# Designing a minibinder against ErpA

The target is the iron-sulfur cluster insertion protein ErpA from Acetoanaerobium.

Target sequence: MSITVDKKASDELKSILSEKNINTDTLRIFLSGMGSSGPMFNLAQDEAKDSDLKVEFEGLNFVVDKTLVSQYDGFEVLYVEQGDMGGVYVQALNVGESSGCSSCSGCS

Starting binder sequence: SKVNMLVIVKLSPKRAVFVNAYGIDEDVELVYKYKDVEIRAWVEDGKIRVYVRVGDKEYEVHDAKDYEVELDPDITVYVRGLINN

Predicted starting complex, target first:
Amino acid sequence: MSITVDKKASDELKSILSEKNINTDTLRIFLSGMGSSGPMFNLAQDEAKDSDLKVEFEGLNFVVDKTLVSQYDGFEVLYVEQGDMGGVYVQALNVGESSGCSSCSGCS
Amino acid sequence: SKVNMLVIVKLSPKRAVFVNAYGIDEDVELVYKYKDVEIRAWVEDGKIRVYVRVGDKEYEVHDAKDYEVELDPDITVYVRGLINN
């Protein structure tokens, strides 16, 4: 529900895991950094916990802490190509403020 | 300028961390911290740098670009990066 997985992203993940001989079927979405363009999320093997939201897509399980889902309204696992290189990245649904934030540029 | 970062850290046959970012500024550091594992990846001087700590052992990968580095029999870093898009 709150995690949407693109098929091409899922296929690429399976390909990477197989190529590198990494035997997992469960990947956690986690906050990996905060840049000038907003928060950045990535994937790591982990076991599902009672505090997680879990979505299965074509044999892979994607888990994320429910508090992160509450904060960012959900996530997308996407495949991006640039030139001859492509890879998987994770995007939160609500990462930025619209221009309508409190009607002032300096407010927090 | 913007860079792309594709980093995989294999910690065991069943444990891996992806540290990917696309179109990031060079002032961004990506971090994974859980229990006794800490992984950091960032771009410095147009090169991807990776730091890995597992318990008391620390490893740094310098000049990691489009190759595989074995840090320990159980720990491997795979780096693929584009310098510009």

Every structure and outcome described here is a computational prediction, and none comes from an experiment.

## The second strand and its neighbors

The first variant is Y22F. Tyr22, in the binder's second strand, packs against target Tyr89. The substitution is computed to be unfavorable, so the starting design stays. Phe22 lies against target Val80, Gly86 and Gly87 but leaves Tyr89, while binder Phe18 loses touch with target Leu13. The new contacts may not make up for those lost.

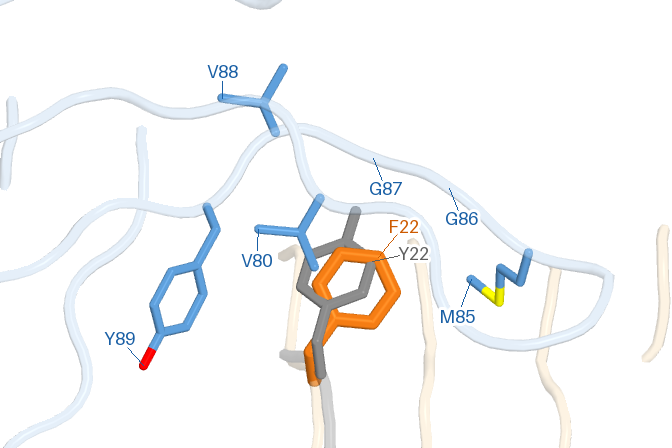
Y22F beside target Val80, Gly86, Gly87 and Tyr89, with the old side chain gray, the new one orange and target residues blue. Only one of the repeated predictions is pictured each time, with dashes for its possible hydrogen bonds; only those that persist from model to model count as bonds in the text.

Next comes V19I, in the same strand, where Val19 only grazes target Asn42. This variant scores above the starting design and becomes the best design so far. Ile19 is just as marginal a contact, although binder Asn4 now reaches target Met85. The effect may be indirect, since both side chains suit a strand and the local contacts do not explain it.

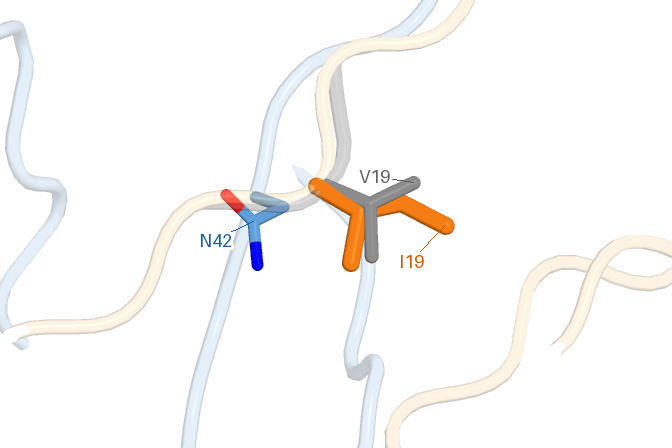
V19I beside target Asn42.

On that background, L6I is combined with Y22F. Leu6, in the first strand, rests on target Met85; Tyr22 now touches target Val80, Gly87 and Tyr89 and hydrogen-bonds to the Gly87 backbone. The pair is predicted to be advantageous, and both are carried forward. Ile6 keeps Met85, and binder Ile8 gains target Lys20. Phe22 gives up the hydrogen bond, adds Gly86 and this time retains Tyr89. Given its earlier result, the value of Y22F may depend on its surroundings, or L6I may supply the gain.

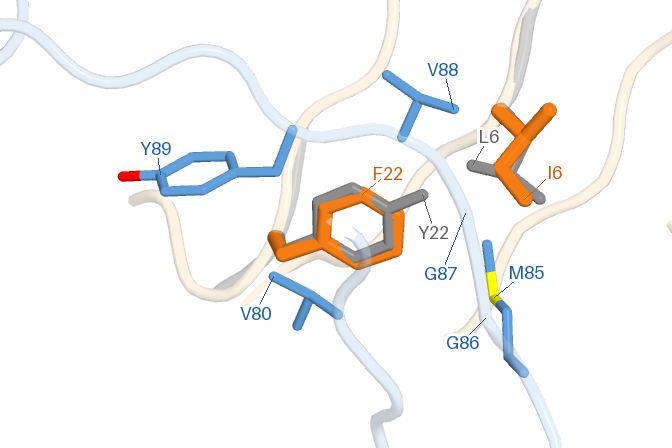
L6I and Y22F with target Val80, Met85, Gly87 and Tyr89.

## The sheet facing the target's helix and strands

The following variant carries I6Y and Y32V. Ile6 contacts target Met85, and Tyr32, in the third strand, lies across target Phe30 and Ala44. It scores far below the best design so far. Tyr6 turns to target Ile16, which binder Ile8 no longer touches, and Val32 meets target Phe30 and Ser32 but not Ala44. Crowding at position 6 or a gap at position 32 could each be responsible.

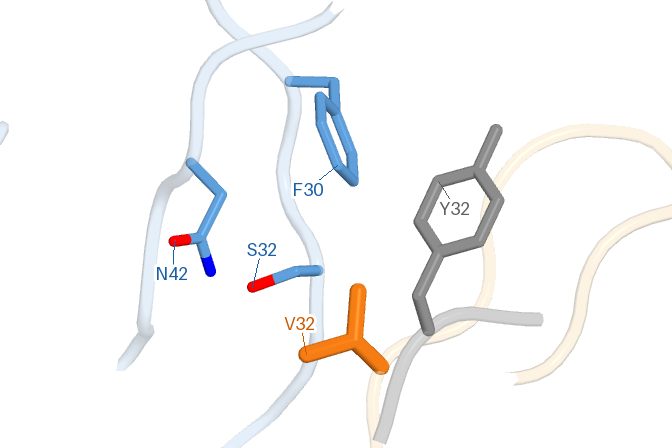
Y32V near target Phe30 and Ser32, with the old binder laid onto the new pose.

R15T and F18W are tried together. Arg15 brushes target Ile22 and Gln45. Phe18 sits among target Leu13, Ile16, Leu17 and Leu43, and its backbone pairs with that of Leu43. The combination is predicted to be damaging and is dropped. Trp18 keeps those contacts and adds target Leu27, and Thr15 hydrogen-bonds to the Gln45 backbone. However, binder Lys10 and Pro13 lose their hydrogen bonds to target Asn21 and Asn23. The larger ring may push that neighboring loop contact out of place.

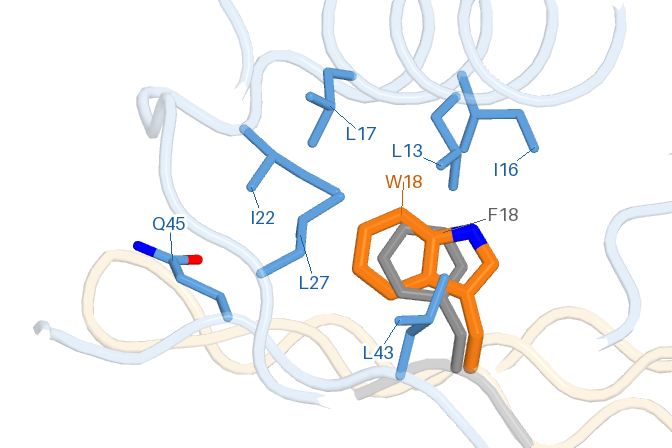
F18W among target Leu13, Ile16, Leu17, Leu27 and Leu43.

M5I and V17M replace Met5, which hardly reaches target Met85, and Val17, which packs against target Phe30 and Ala44. The result is computed to be strongly unfavorable. Ile5 remains peripheral, while Met17 only skims target Phe30, Leu43 and Ala44. A long, flexible side chain may fit here less well than compact valine, though M5I could contribute.

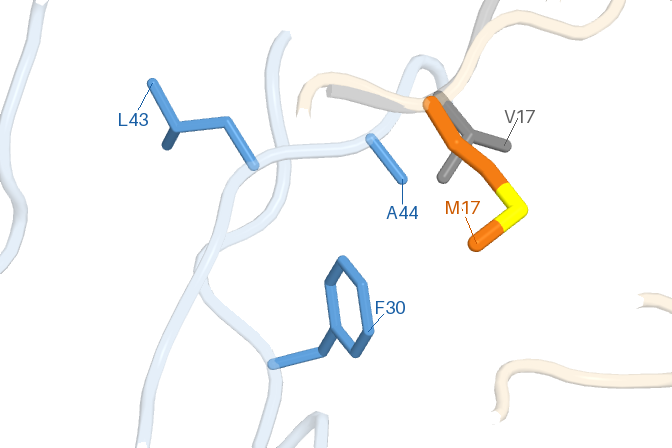
V17M near target Phe30, Leu43 and Ala44.

In the variant with N20F and Y78Q, both old residues have clear partners. Asn20 hydrogen-bonds through its backbone to target Asn42 and through its side chain to the backbone of target Val88; Tyr78 leans on target Lys20. It scores below the best design so far. Phe20 packs against target Ile16 and Val88 and keeps the Asn42 bond, but its ring cannot replace the bond to Val88. Gln78 both touches and hydrogen-bonds to Lys20. Leaving a target backbone group without its polar partner is one plausible cost.

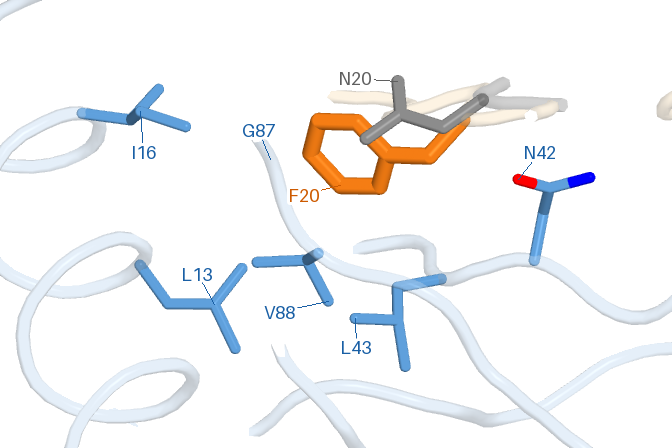
N20F near target Ile16, Asn42 and Val88.

I6M and Y32M return to Ile6, on target Met85, and Tyr32, on target Phe30 and Ala44. This pair is predicted to be severely damaging. Met6 makes only glancing contact with target Ile16 and Met85, and Met32 trades both partners for target Ser32. New hydrogen bonds to target Gln45 do not compensate. Being hydrophobic is apparently not enough at one or both sites; shape seems to matter too.

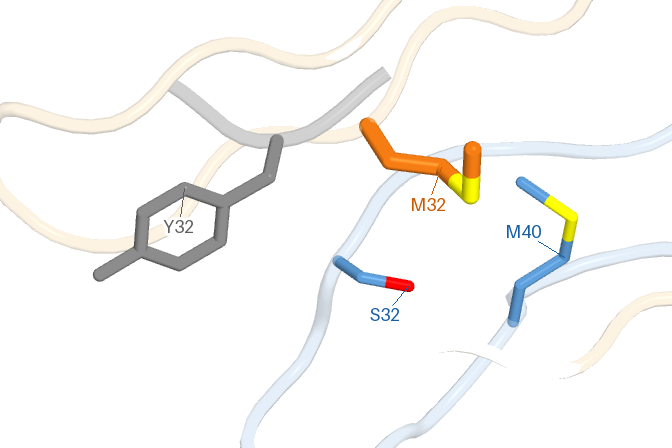
Y32M near target Ser32 and Met40, with the old binder laid onto the new pose.

Another variant joins V17F, at the contact with target Phe30 and Ala44, to Y78E, at the contact with target Lys20. It too scores far below the best design so far. Phe17 retains only Ala44, and Glu78 exchanges packing for a salt bridge with Lys20. The ring may be too bulky at position 17, and an exposed salt bridge often gains little because water competes for both charges.

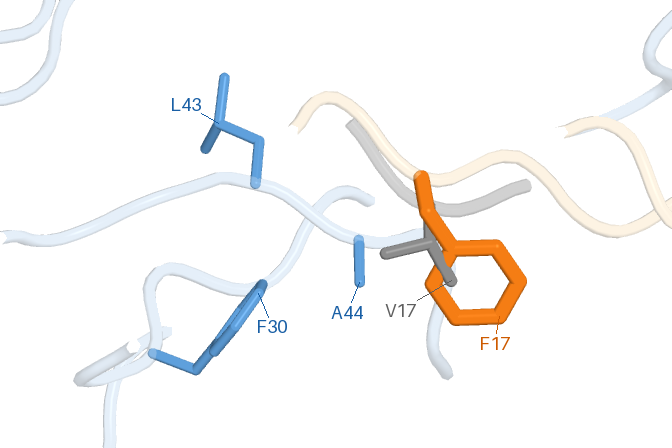
V17F near target Phe30, Leu43 and Ala44.

F18G and L30I alter Phe18, in its hydrophobic pocket, and Leu30, which lies on target Ser32 and Met40. The variant is computed to be highly unfavorable. Ile30 keeps both partners, whereas Gly18 preserves only the backbone pairing with target Leu43. Glycine leaves the pocket empty and tends to weaken strands, making it the likelier cause.

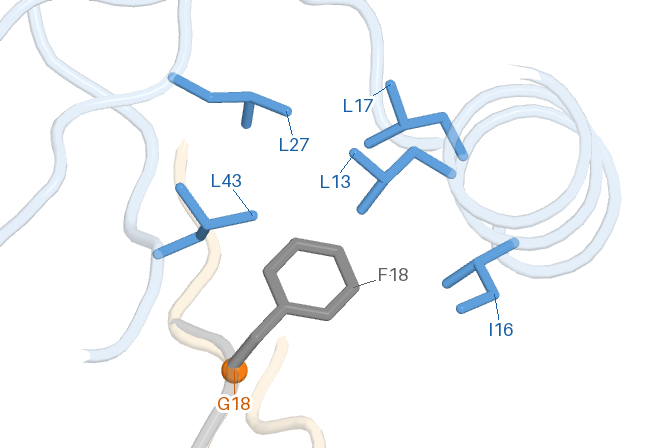
F18G with target Leu13, Ile16, Leu17 and Leu43.

A16N is then paired with N20F. Ala16 touches target Ile22 and pairs with the backbone of target Gln45, while Asn20 bonds to target Asn42 and Val88. Together the substitutions are predicted to be very damaging. Asn16 stays against Ile22 but loses the backbone pairing. Phe20 moves onto target Leu13 and Ile16 and keeps neither hydrogen bond. These losses suggest that the second strand no longer lines up well with the target.

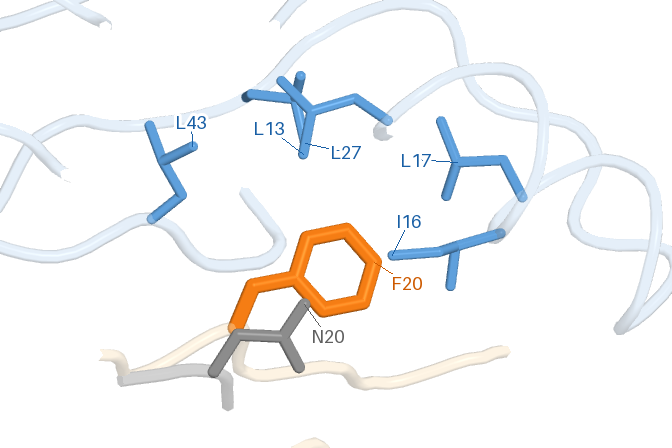
N20F near target Leu13, Ile16 and Leu43, with the old binder laid onto the new pose.

## The loops and the strands beside them

V28E changes a single loop residue, Val28, which packs against target Met40. It scores below the best design so far. Glu28 abandons Met40, touches target Gly35 and hydrogen-bonds to both the side chain and backbone of target Ser36. Binder Asn4, Ile8 and Phe18 also lose some packing. Polar bonds to a loop seem a poor exchange for these contacts.

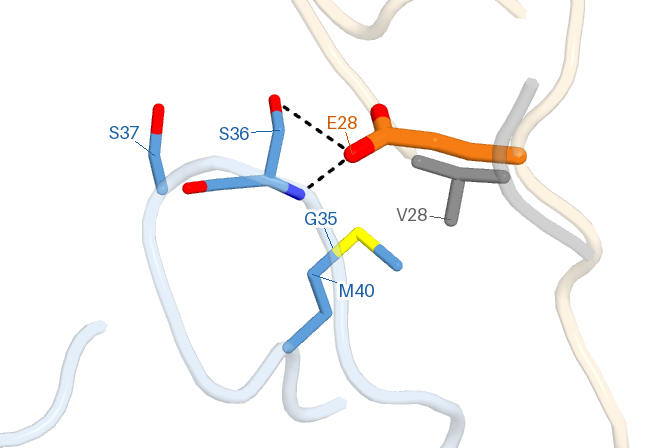
V28E near target Gly35, Ser36 and Met40.

V17I comes with E68R. Val17 rests on target Phe30 and Ala44, and Glu68, in the seventh strand, is just within reach of target Lys20. The pair is computed to be unfavorable. Ile17 keeps valine's partners, while Arg68 has no lasting target contact. Placing a positive charge near Lys20 may be costly, although the extra bulk at position 17 cannot be ruled out.

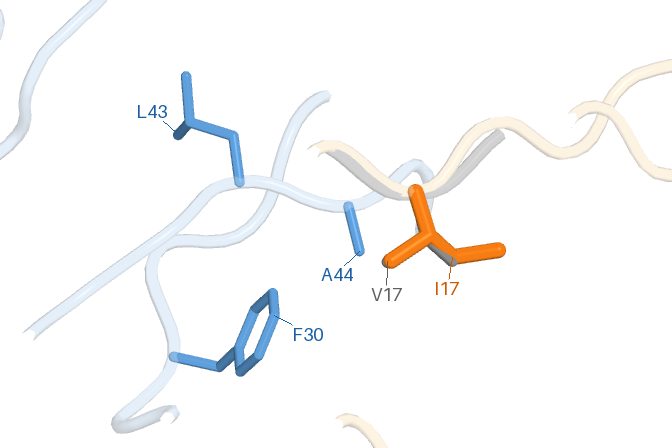
V17I near target Phe30, Leu43 and Ala44.

K14Y and R15Q affect the end of a loop and the start of the second strand. Lys14 lightly touches target Ile22, Asn23, Thr24 and Gln45, and Arg15 skims Ile22 and Gln45. The substitutions are predicted to be tolerated, with essentially no change, and are not kept. Tyr14 packs against Asn23, and Gln15 remains marginal. This rim of the interface appears to accept different chemistry.

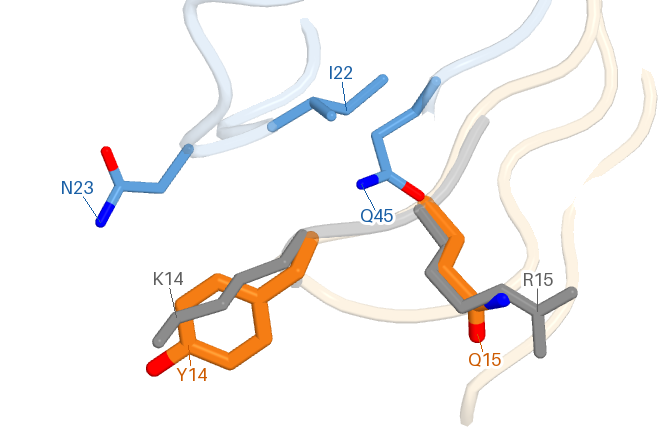
K14Y and R15Q beside target Ile22, Asn23 and Gln45.

F18Y and E68L revisit Phe18, among target Leu13, Ile16, Leu17 and Leu43, and Glu68, near target Lys20. The variant scores far below the best design so far. Tyr18 loses Leu17, though its backbone gains a hydrogen bond to target Asn42, and Leu68 makes no stable contact. Binder Lys10 also lets go of target Asn21 and Ile22. A hydroxyl is probably unwelcome in so nonpolar a pocket, but removing the negative charge may matter as well.

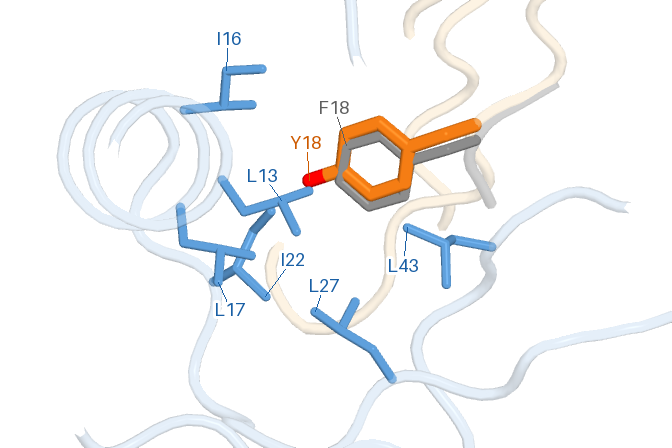
F18Y among target Leu13, Ile16, Leu17 and Leu43.

A16I and G23S lie toward opposite ends of the second strand. Ala16 contacts target Ile22 and pairs with the Gln45 backbone; Gly23 scarcely meets target Gln82. The pair is predicted to be advantageous, and both are kept. Binder Ile16 preserves alanine's contacts and extends to target Leu17, while Ser23 hydrogen-bonds to Gln82. Binder Phe18 loses Leu17, Val17 loses target Phe30, and Lys10 loses its bond to target Asn21. Added hydrophobic packing, the new hydrogen bond or a firmer strand could each outweigh these losses.

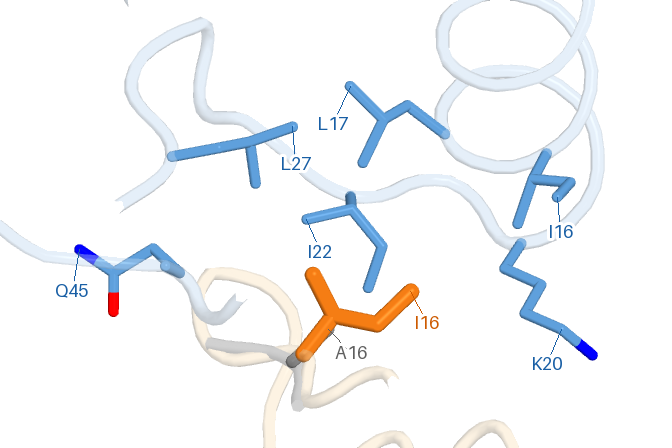
A16I near target Leu17, Ile22 and Gln45.

## The whole interface

This last variant is the best overall and carries L6I, A16I, V19I, Y22F and G23S. It scores far above the starting design, and its interface is predicted with confidence.

Final binder sequence: SKVNMIVIVKLSPKRIVFINAFSIDEDVELVYKYKDVEIRAWVEDGKIRVYVRVGDKEYEVHDAKDYEVELDPDITVYVRGLINN

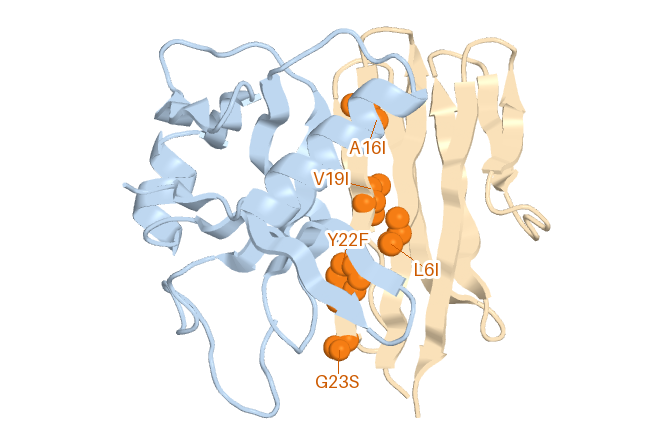
The final complex, with the target pale blue, the binder pale orange and the side chains that differ from the start as orange spheres.

The predictions favor a binder whose second strand pairs with the target backbone at Leu43 and Gln45, supported by Pro13 against target Asn23 and Val31 against target Ser32. Phe18 fills the hydrophobic pocket at target Leu13, Ile16 and Leu43, with binder Ile16 alongside on target Leu17 and Ile22. Compact Val17 and aromatic Tyr32 cover the patch at target Phe30 and Ala44. Nonpolar side chains suit position 6 on target Met85, position 8 on target Ile16, and positions 24, 28 and 30 on target Met40. Phe22 is favored near target Tyr89 only in combination with other substitutions.

Polar residues in the best model have specific partners: Asn20 with target Asn42 and Val88, Ser23 with target Gln82, Glu68 with target Lys20, and Arg80 with target Asp84. Positions 14 and 15 appear permissive.

The predictions argue against emptying, enlarging or adding polarity at position 18, enlarging position 17, removing the ring at position 32, and replacing Asn20 with a ring. Most of that evidence comes from paired substitutions, so blame for any single one is inferred. They also discourage trading packing for exposed polar contacts, as at position 28.